Reading a Nanobody Interface, One Replacement at a Time

The target is the lipoyl-binding domain-containing protein from Rhodoblastus sphagnicola, or possibly one domain of it. Domains of this family typically carry a cofactor on a lysine side chain. The binder is a nanobody, a single antibody domain that recognises its target mainly through three loops, CDR1, CDR2 and CDR3.

Target sequence: MAGAGDEVAPLAGSVQSVDVTLGQAVKAGDKIVTIEAMKMKTEVHAHGEGKVVAIAVKAGDSVDTGAVLLTLA

Starting design: QVQLVESGGGLVQAGGSLRLSCAASGYTSSIAAMGWFRQAPGKEREGVAAMSLIYPFRLYADSVKGRFTISRDKGKNTVYLQMDSLKPEDTATYYCAAIPLGYSREEYYQWGQGTQVTVSS

Structure prediction before any mutation:
């Protein structure tokens, strides 16, 4: 379940890479995760800003729409 | 339980435009995303464009970026594919697909019948 600071998958797909690390400062618009959805690669960009305090996924994971990918604080 | 009806295909000269429509009916409350695939004879089906119906997010295949635009009617389960600057290599059967919430694998996608797009040189 998504909460404040959570960045979520906008589509169901598979995680191709996590493009940030714990403790990294992130601004709105930064690439955070790359997923494959509908047989197309796409970048997920942060909507918020802050430091990465949790990463909930890894390369190879399947995610549904709305799944938490990481949390910024 | 969801029916997808495509329309708008046809024959067009290279450089021309077409607008495809896909209307979803039936149990549409569970649809999380809609999109377009295409398949040319002898080739594997490939993704073209998709959009979330939940989040403000769209994606496109590299081969169509800048030429194709996916959109939807607000408050309706109809999506459109505006295809501009068409090329002969865009010739294919175009399929609408719907992705149910909670079902990420392609085997759970719901598919339309397909509409033919033919781009002549």
């Amino acid at each position: 379940m998504a909460g404040a600071g959570d960045e979520v998958a906008p589509l169901a797909g598979s995680v191709q890479s996590v493009d940030v690390t714990l403790g990294q400062a992130v601004k709105a618009g930064d690439k955070i995760v790359t997923i494959e959805a509908m047989k197309m690669k796409t970048e997920v960009h942060a909507h918020g800003e802050g430091k990465v305090v949790a990463i909930a996924v890894k390369a190879g994971d399947s995610v549904d729409t709305g799944a938490v990918l990481l949390t910024l604080a | 339980q969801v029916q997808l009806v495509e329309s708008g295909g046809g024959l067009v000269q290279a450089g021309g435009s077409l607008r495809l429509s896909c209307a979803a009916s039936g149990y549409t409350s569970s649809i999380a995303a809609m999109g377009w695939f295409r398949q040319a004879p002898g080739k594997e089906r490939e993704g073209v464009a998709a959009m979330s119906l939940i989040y403000p997010f769209r994606l496109y295949a590299d081969s169509v970026k800048g030429r194709f635009t996916i959109s939807r009617d607000k408050g309706k389960n109809t999506v459109y594919l505006q295809m501009d600057s068409l090329k002969p290599e865009d010739t294919a059967t175009y399929y609408c697909a719907a992705i149910p919430l909670g079902y990420s694998r392609e085997e759970y996608y719901q598919w339309g019948q397909g509409t033919q797009v033919t781009v002549s040189s």

The site combines strands and loops of the target. Met38 and Met40 offer greasy surface, Pro10 and Leu11 form a loop edge, Thr42 and Thr65 add small polar groups, and Lys39 brings a positive charge. In the starting design, CDR2 covers much of this: Ser52 hydrogen-bonds to the backbone of Pro10, Tyr55 lies over Val8, Pro10, Thr65 and Gly66, and Phe57 and Leu59 reach Leu11 and Thr42. From CDR3, Ile99 and Tyr109 touch Met38, while Glu106 forms a salt bridge with Lys39.

Structures and outcomes here all come from a computer model; they are plausible, but no experiment has checked them. Residues are numbered sequentially along each chain, not by an antibody scheme. Each design is compared with the baseline, the best design so far.

1. Does Phe57His improve complementarity at the interface with the target?

Prediction: Yes, Phe57His improves binding, and it becomes the new baseline. Phe57, in CDR2, rests on the target's Pro10, Leu11 and Thr42. His57 keeps Pro10 and hydrogen-bonds to Thr42. Nearby, the binder's Ala33 picks up Leu11 as Leu59 lets it go. A likely reason is that a polar ring suits Thr42 better than a purely greasy one.

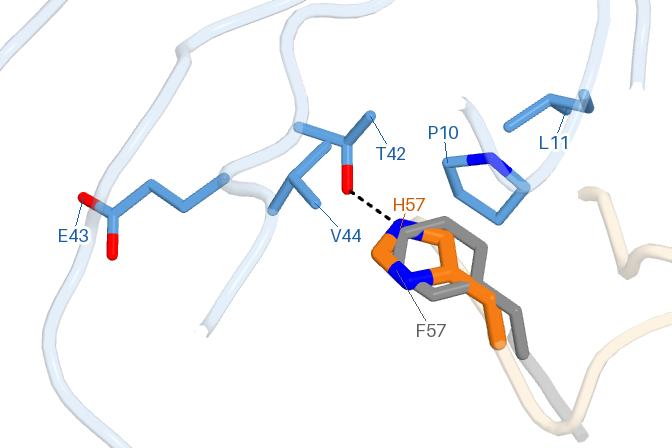
Close-up of Phe57His with target residues Pro10, Leu11, Thr42, Glu43 and Val44; the old side chain is gray, the new one orange and the target blue. Only one of the repeated predictions is pictured each time, with dashes for its possible hydrogen bonds; the text follows the consensus of the predictions, so the two can differ.

2. How does Ile99Gln alter the way the binder recognises the target?

Prediction: Recognition improves with Ile99Gln, which is carried forward. Ile99, in CDR3, sits against the target's Met38. Gln99 turns to Ala12 instead, touching it and hydrogen-bonding to its backbone. The binder's Ala32 also gains contact with Thr65, and Ser52 with Pro10. The new hydrogen bond, which isoleucine's side chain cannot make, probably contributes.

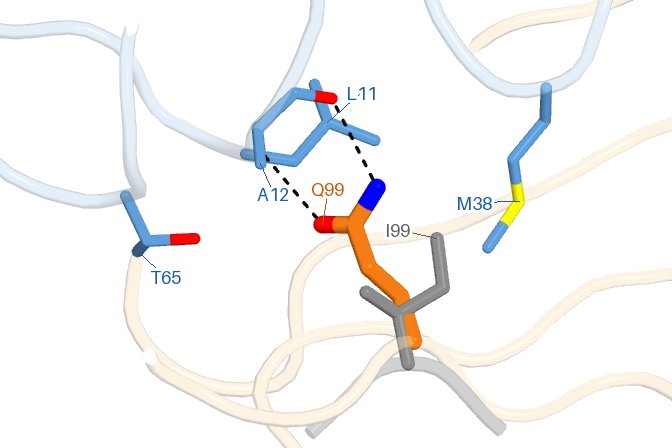
Close-up of Ile99Gln with target residues Leu11, Ala12, Met38 and Thr65.

3. What happens to predicted affinity for the target when Ala33Ile is introduced into the binder?

Prediction: Affinity falls sharply with Ala33Ile, so the baseline stays as it was. Ala33, in CDR1, makes a small contact with the target's Leu11. Ile33 keeps it and adds Met38, and His57 reaches Leu11 too. In exchange, Ala32 loses Thr65, Ala50 loses Met38 and Ser52 loses its packing against Pro10. The larger side chain may be disturbing its neighbours.

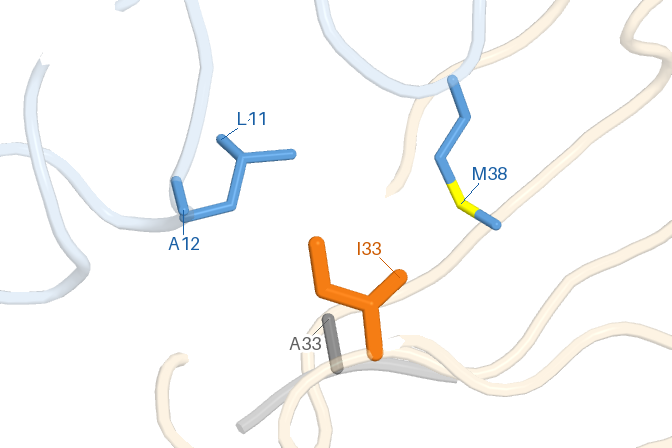
Close-up of Ala33Ile with target residues Leu11, Ala12 and Met38.

4. Claim: the Gly35Tyr variant is predicted to bind better than the baseline. Agree or disagree?

Prediction: Disagree; Gly35Tyr binds worse and is not kept. Gly35, in CDR1, has only marginal contact with the target's Met38. Tyr35 settles on both Met38 and Met40, and the binder's Glu106 gains Met38. Yet Ala32 loses Thr65, Ala33 loses Leu11 and Phe37 loses Lys39. The bulk of tyrosine plausibly costs more around it than its own contacts return.

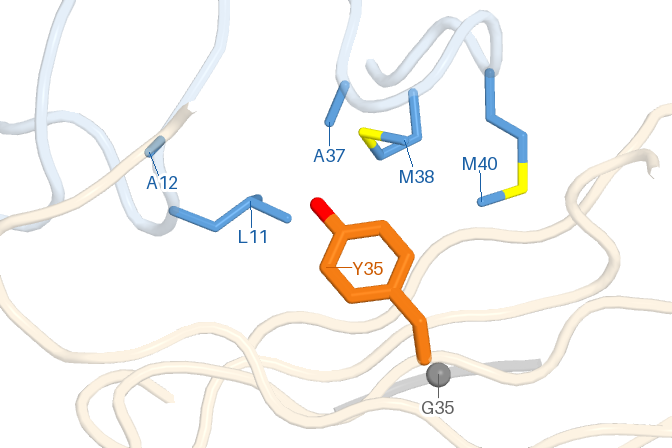
Close-up of Gly35Tyr with target residues Leu11, Ala12, Ala37, Met38 and Met40.

5. Do Ser52Thr and Leu59Tyr, made together, improve complementarity at the interface with the target?

Prediction: No, binding worsens greatly with Ser52Thr and Leu59Tyr, and the baseline stands. Both positions are in CDR2. Ser52 touches the target's Pro10 and hydrogen-bonds to its backbone, while Leu59 covers Met40 and Thr42. The model cannot place either new side chain with confidence, so the contacts do not explain the drop, nor can it be assigned to one replacement.

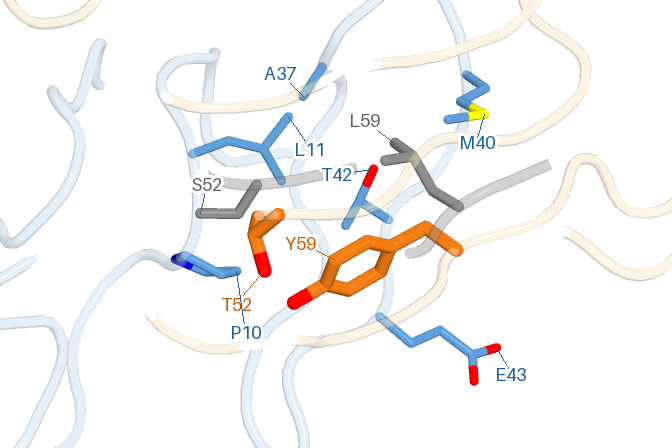
Close-up of Leu59Tyr and Ser52Thr with target residues Pro10, Leu11, Ala37, Met40, Thr42 and Glu43.

6. How does Ala33Gln alter the way the binder recognises the target?

Prediction: Recognition worsens with Ala33Gln, which is set aside. Ala33 touches only the target's Leu11. Gln33 holds Leu11, adds Ala12 and hydrogen-bonds to the backbone of Ala12. However, Gln99 gives up its own hydrogen bond to that backbone, and Ala32 loses Thr65. Ser52 shifts its packing from Pro10 to Leu11, which His57 also reaches. The longer side chain seems to take over an existing interaction rather than add to it.

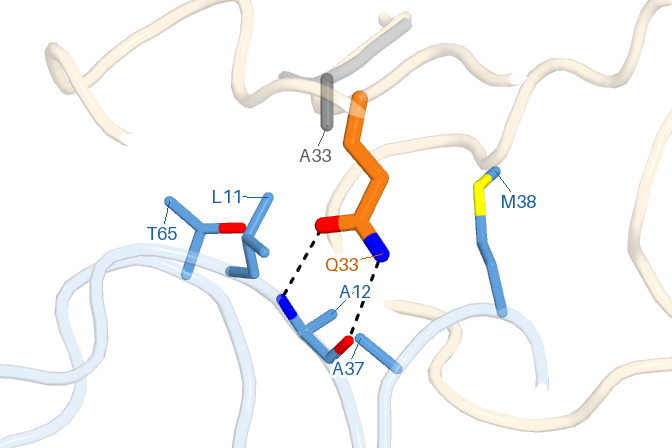
Close-up of Ala33Gln with target residues Leu11, Ala12, Ala37, Met38 and Thr65.

7. What happens to predicted affinity for the target when Gly35Ser and Ile54Leu are introduced together into the binder?

Prediction: Affinity falls steeply with Gly35Ser and Ile54Leu, so neither is adopted. In CDR1, Ser35 makes firmer contact with the target's Met38 than Gly35 does. In CDR2, Leu54 stays on Thr65, just as Ile54 does. Elsewhere, Ala33 loses Leu11, Phe37 loses Lys39 and Ser52 trades Pro10 for Leu11. These losses fit a poorer interface, but the pair cannot be separated.

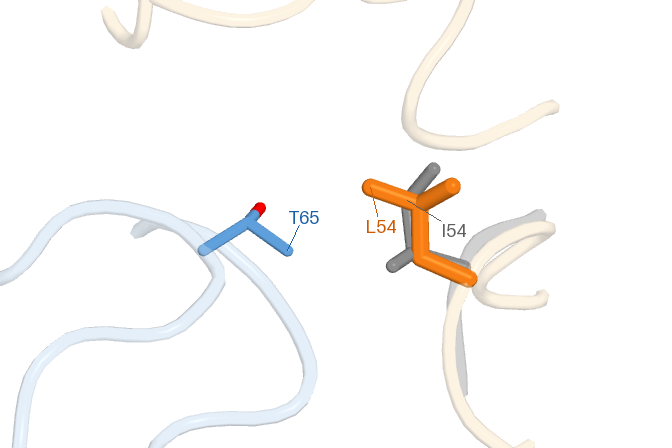
Close-up of Ile54Leu with target residue Thr65.

8. Claim: the Ser52Val variant is predicted to bind better than the baseline. Agree or disagree?

Prediction: Disagree; Ser52Val binds far worse, and the baseline is unchanged. Val52 still touches the target's Pro10 and adds Leu11, but the hydrogen bond from Ser52 to the backbone of Pro10 is gone. Ala32 also loses Thr65, Ala33 loses Leu11 and Tyr55 loses Gly66. Valine has no polar group in its side chain to replace serine's hydrogen bond, a likely part of the cost.

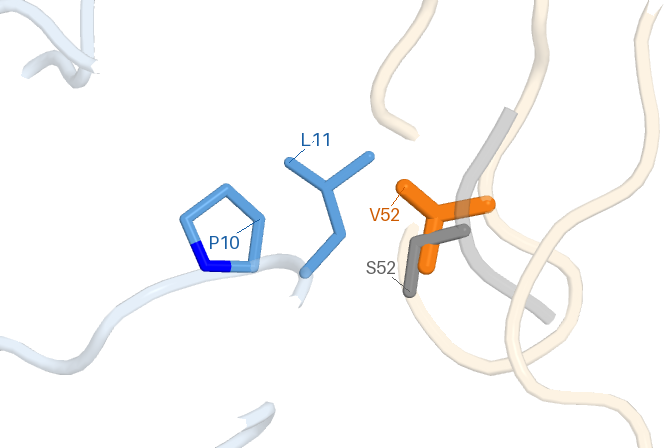
Close-up of Ser52Val with target residues Pro10 and Leu11.

9. Do Tyr55Phe and Arg58Gln, made together, improve complementarity at the interface with the target?

Prediction: No, binding is about the same with Tyr55Phe and Arg58Gln, and the baseline is retained. Both lie in CDR2. Phe55 covers the same target residues as Tyr55: Val8, Pro10, Thr65 and Gly66. Position 58 stays at the fringe, close to Thr42 with either side chain. Ser104 gains Gly13 while Ser52 loses its packing on Pro10. The shared aromatic ring probably does most of the work at position 55.

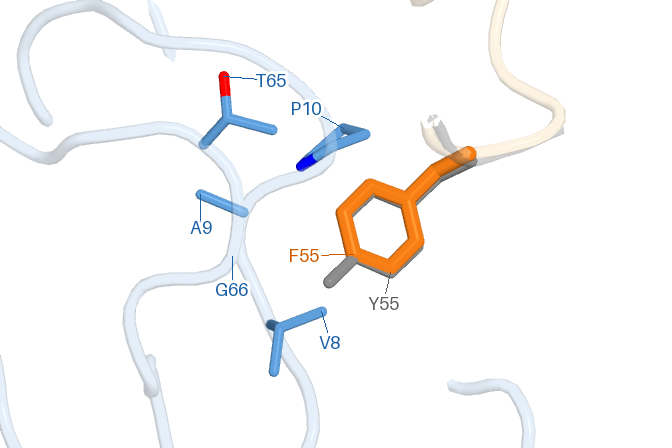
Close-up of Tyr55Phe with target residues Val8, Ala9, Pro10, Thr65 and Gly66.

10. How do Tyr55Pro and Tyr103Trp, made together, alter the way the binder recognises the target?

Prediction: Recognition worsens severely with Tyr55Pro and Tyr103Trp, and the pair is dropped. Tyr55 spreads over the target's Val8, Pro10, Thr65 and Gly66, whereas Tyr103, in CDR3, only grazes Ala12 and Asp64. Neither new side chain gets a reliable position in the model. Losing the aromatic ring at position 55 is a plausible cause, though the tryptophan could share the blame.

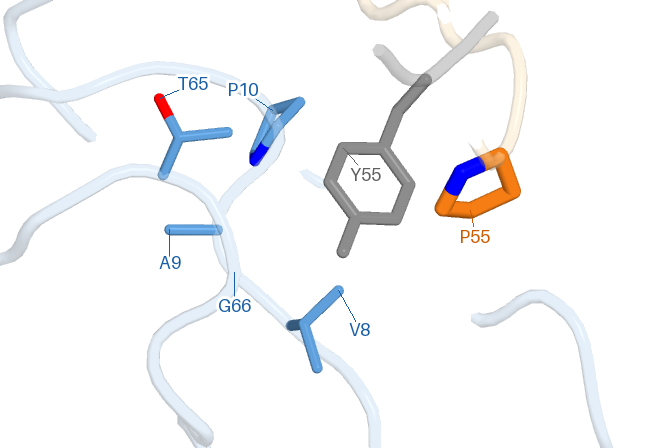
Close-up of Tyr55Pro with target residues Val8, Ala9, Pro10, Thr65 and Gly66.

11. What happens to predicted affinity for the target when His57Thr is introduced into the binder?

Prediction: Affinity falls heavily with His57Thr, so His57 remains in the baseline. Thr57 still touches the target's Pro10, but the hydrogen bond His57 makes to Thr42 disappears. Ser52 also loses its packing on Pro10. Threonine is polar too, so polarity alone does not appear to be enough; its smaller side chain may not serve Thr42 as well.

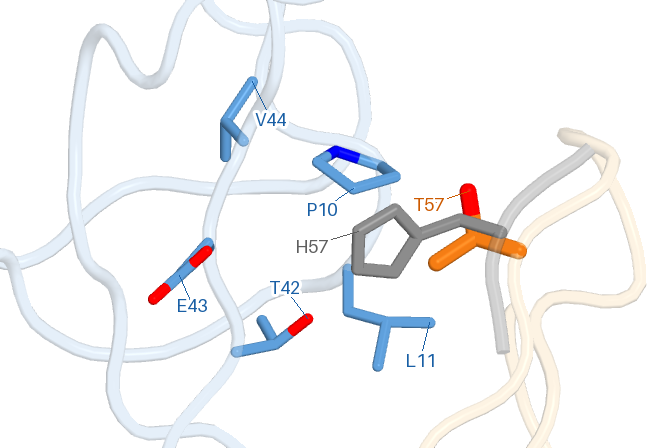
Close-up of His57Thr with target residues Pro10, Leu11, Thr42, Glu43 and Val44.

12. Claim: the variant carrying Pro100Leu and Ser104Gly is predicted to bind better than the baseline. Agree or disagree?

Prediction: Agree, Pro100Leu and Ser104Gly together bind better, and both enter the baseline. They sit in CDR3. Position 100 has no steady contact with the target before or after. Ser104 rests on Ala12, while Gly104 is only loosely near Ala12 and Asp64. Gln99 gains Met38. That one gain hardly accounts for the improvement, and the two replacements are not tested apart.

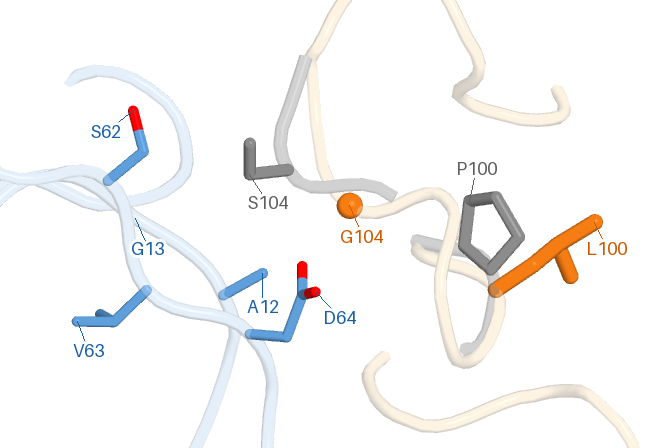
Close-up of Ser104Gly and Pro100Leu with target residues Ala12, Gly13, Ser62, Val63 and Asp64.

13. Do Tyr55Arg and Leu59Asn, made together, improve complementarity at the interface with the target?

Prediction: No, binding worsens markedly with Tyr55Arg and Leu59Asn, and both are rejected. Arg55 stays near the target residues that Tyr55 covers, but only loosely. Asn59 gives up Leu59's packing on Met40 and Thr42 for hydrogen bonds to Thr42 and to the backbone of Lys41. Ser52 loses its hydrogen bond to Pro10's backbone, Ala32 loses Thr65, and Ala33 loses Leu11 as His57 gains it. Swapping an aromatic and a greasy side chain for polar ones probably weakens the packing, but the shares are unknown.

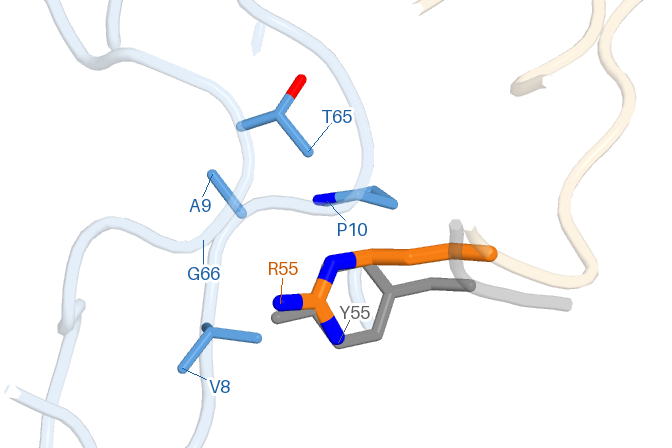
Close-up of Tyr55Arg with target residues Val8, Ala9, Pro10, Thr65 and Gly66.

14. How does Gln99Met alter the way the binder recognises the target?

Prediction: Recognition worsens with Gln99Met, and Gln99 is kept. Met99 still touches the target's Ala12 and Met38 and adds Leu11, but the hydrogen bond to Ala12's backbone is lost. The backbone of Arg45 gains a hydrogen bond to Lys39, and Leu59 gains Ala37, while Ala32 loses Thr65 and Ser52 loses its packing on Pro10. Extra greasy contact apparently does not make up for the missing polar one.

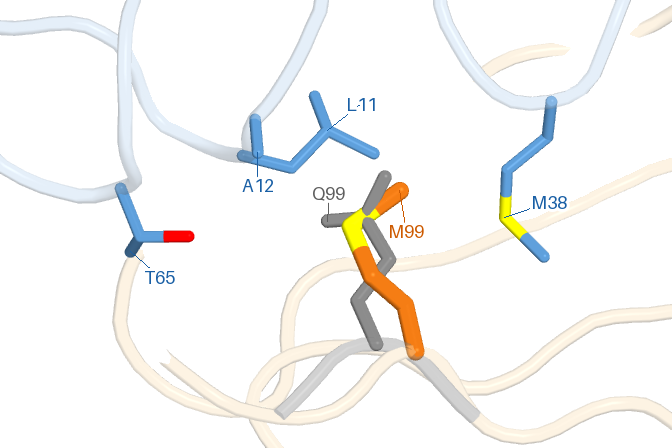
Close-up of Gln99Met with target residues Leu11, Ala12, Met38 and Thr65.

15. What happens to predicted affinity for the target when His57Asn and Gln99His are introduced together into the binder?

Prediction: Affinity drops a long way with His57Asn and Gln99His, leaving the baseline in place. Asn57 touches the target's Pro10 but loses the hydrogen bond to Thr42. His99 touches Ala12 without the hydrogen bond to its backbone, and loses Met38. Glu106 also loses its salt bridge with Lys39. Ser52 moves from Pro10 to Leu11, which Leu59 gains and Ala33 loses. The lost polar links probably matter, but their separate costs are unclear.

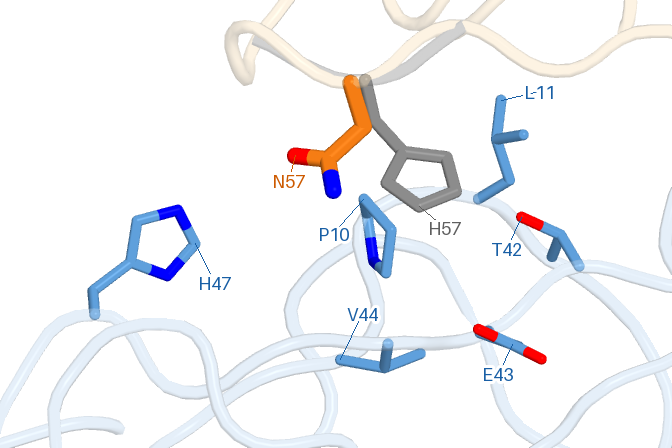
Close-up of His57Asn with target residues Pro10, Leu11, Thr42, Glu43, Val44 and His47.

16. Claim: the Ala33Pro variant is predicted to bind better than the baseline. Agree or disagree?

Prediction: Disagree; Ala33Pro binds much worse, and Ala33 stays. Pro33 keeps the contact with the target's Leu11, but Ser52 loses its packing on Pro10 and Ala61 loses Met40. Proline is bulkier and more rigid than alanine, which may unsettle the loop, though the few contacts lost do not fully explain so large a drop.

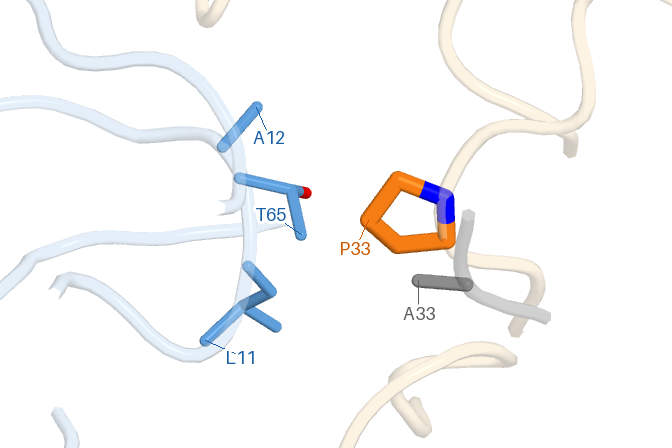
Close-up of Ala33Pro with target residues Leu11, Ala12 and Thr65.

The best design overall carries Phe57His, Ile99Gln, Pro100Leu and Ser104Gly, and is predicted to bind far better than the starting design.

Final design: QVQLVESGGGLVQAGGSLRLSCAASGYTSSIAAMGWFRQAPGKEREGVAAMSLIYPHRLYADSVKGRFTISRDKGKNTVYLQMDSLKPEDTATYYCAAQLLGYGREEYYQWGQGTQVTVSS

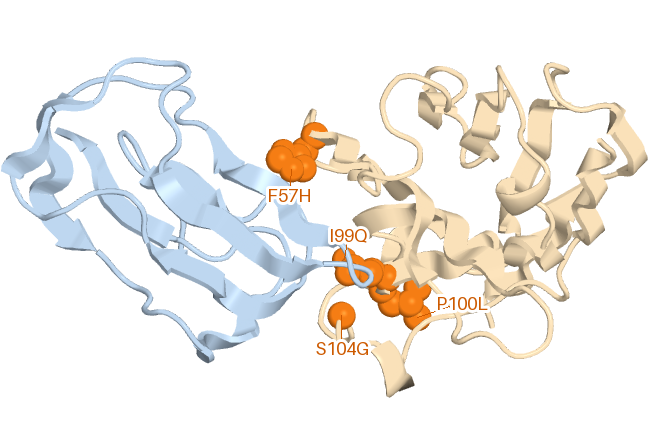
The whole final complex, with the target pale blue, the binder pale orange and the side chains that differ from the start as orange spheres.

What this target wants from a binder

The predictions favor a binder that combines packing with a few well-placed polar links. At position 57, histidine does best, touching Pro10 and hydrogen-bonding to Thr42; phenylalanine, threonine and asparagine all lack that bond and fare worse, asparagine only in a pair. At position 99, glutamine is favored for its hydrogen bond to Ala12's backbone; isoleucine and methionine cannot supply it, and histidine, tested alongside another change, does not. Serine at position 52 is best left alone: valine is much worse, and threonine fails in a pair.

Position 55 appears to want an aromatic ring over Val8, Pro10, Thr65 and Gly66. Phenylalanine roughly matches tyrosine, while proline and arginine do poorly, though every one of these tests includes a second change. Position 33 favors small alanine, since isoleucine, glutamine and proline all lose ground. Glycine at position 35 also looks preferable: tyrosine is worse, and serine is worse in a pair. Leucine at position 59 packs on Met40 and Thr42, but its replacements are tested only in pairs, so its importance is less certain.

Glu106, with its salt bridge to Lys39, and Phe37 and Tyr109, which pack on Met38, are sensible to keep, although none is tested directly. The main things to avoid are bulk in CDR1 at positions 33 and 35, and greasy contact bought by giving up a hydrogen bond. The gain from Pro100Leu with Ser104Gly is a reminder that some predicted improvements have no clear explanation in the contacts.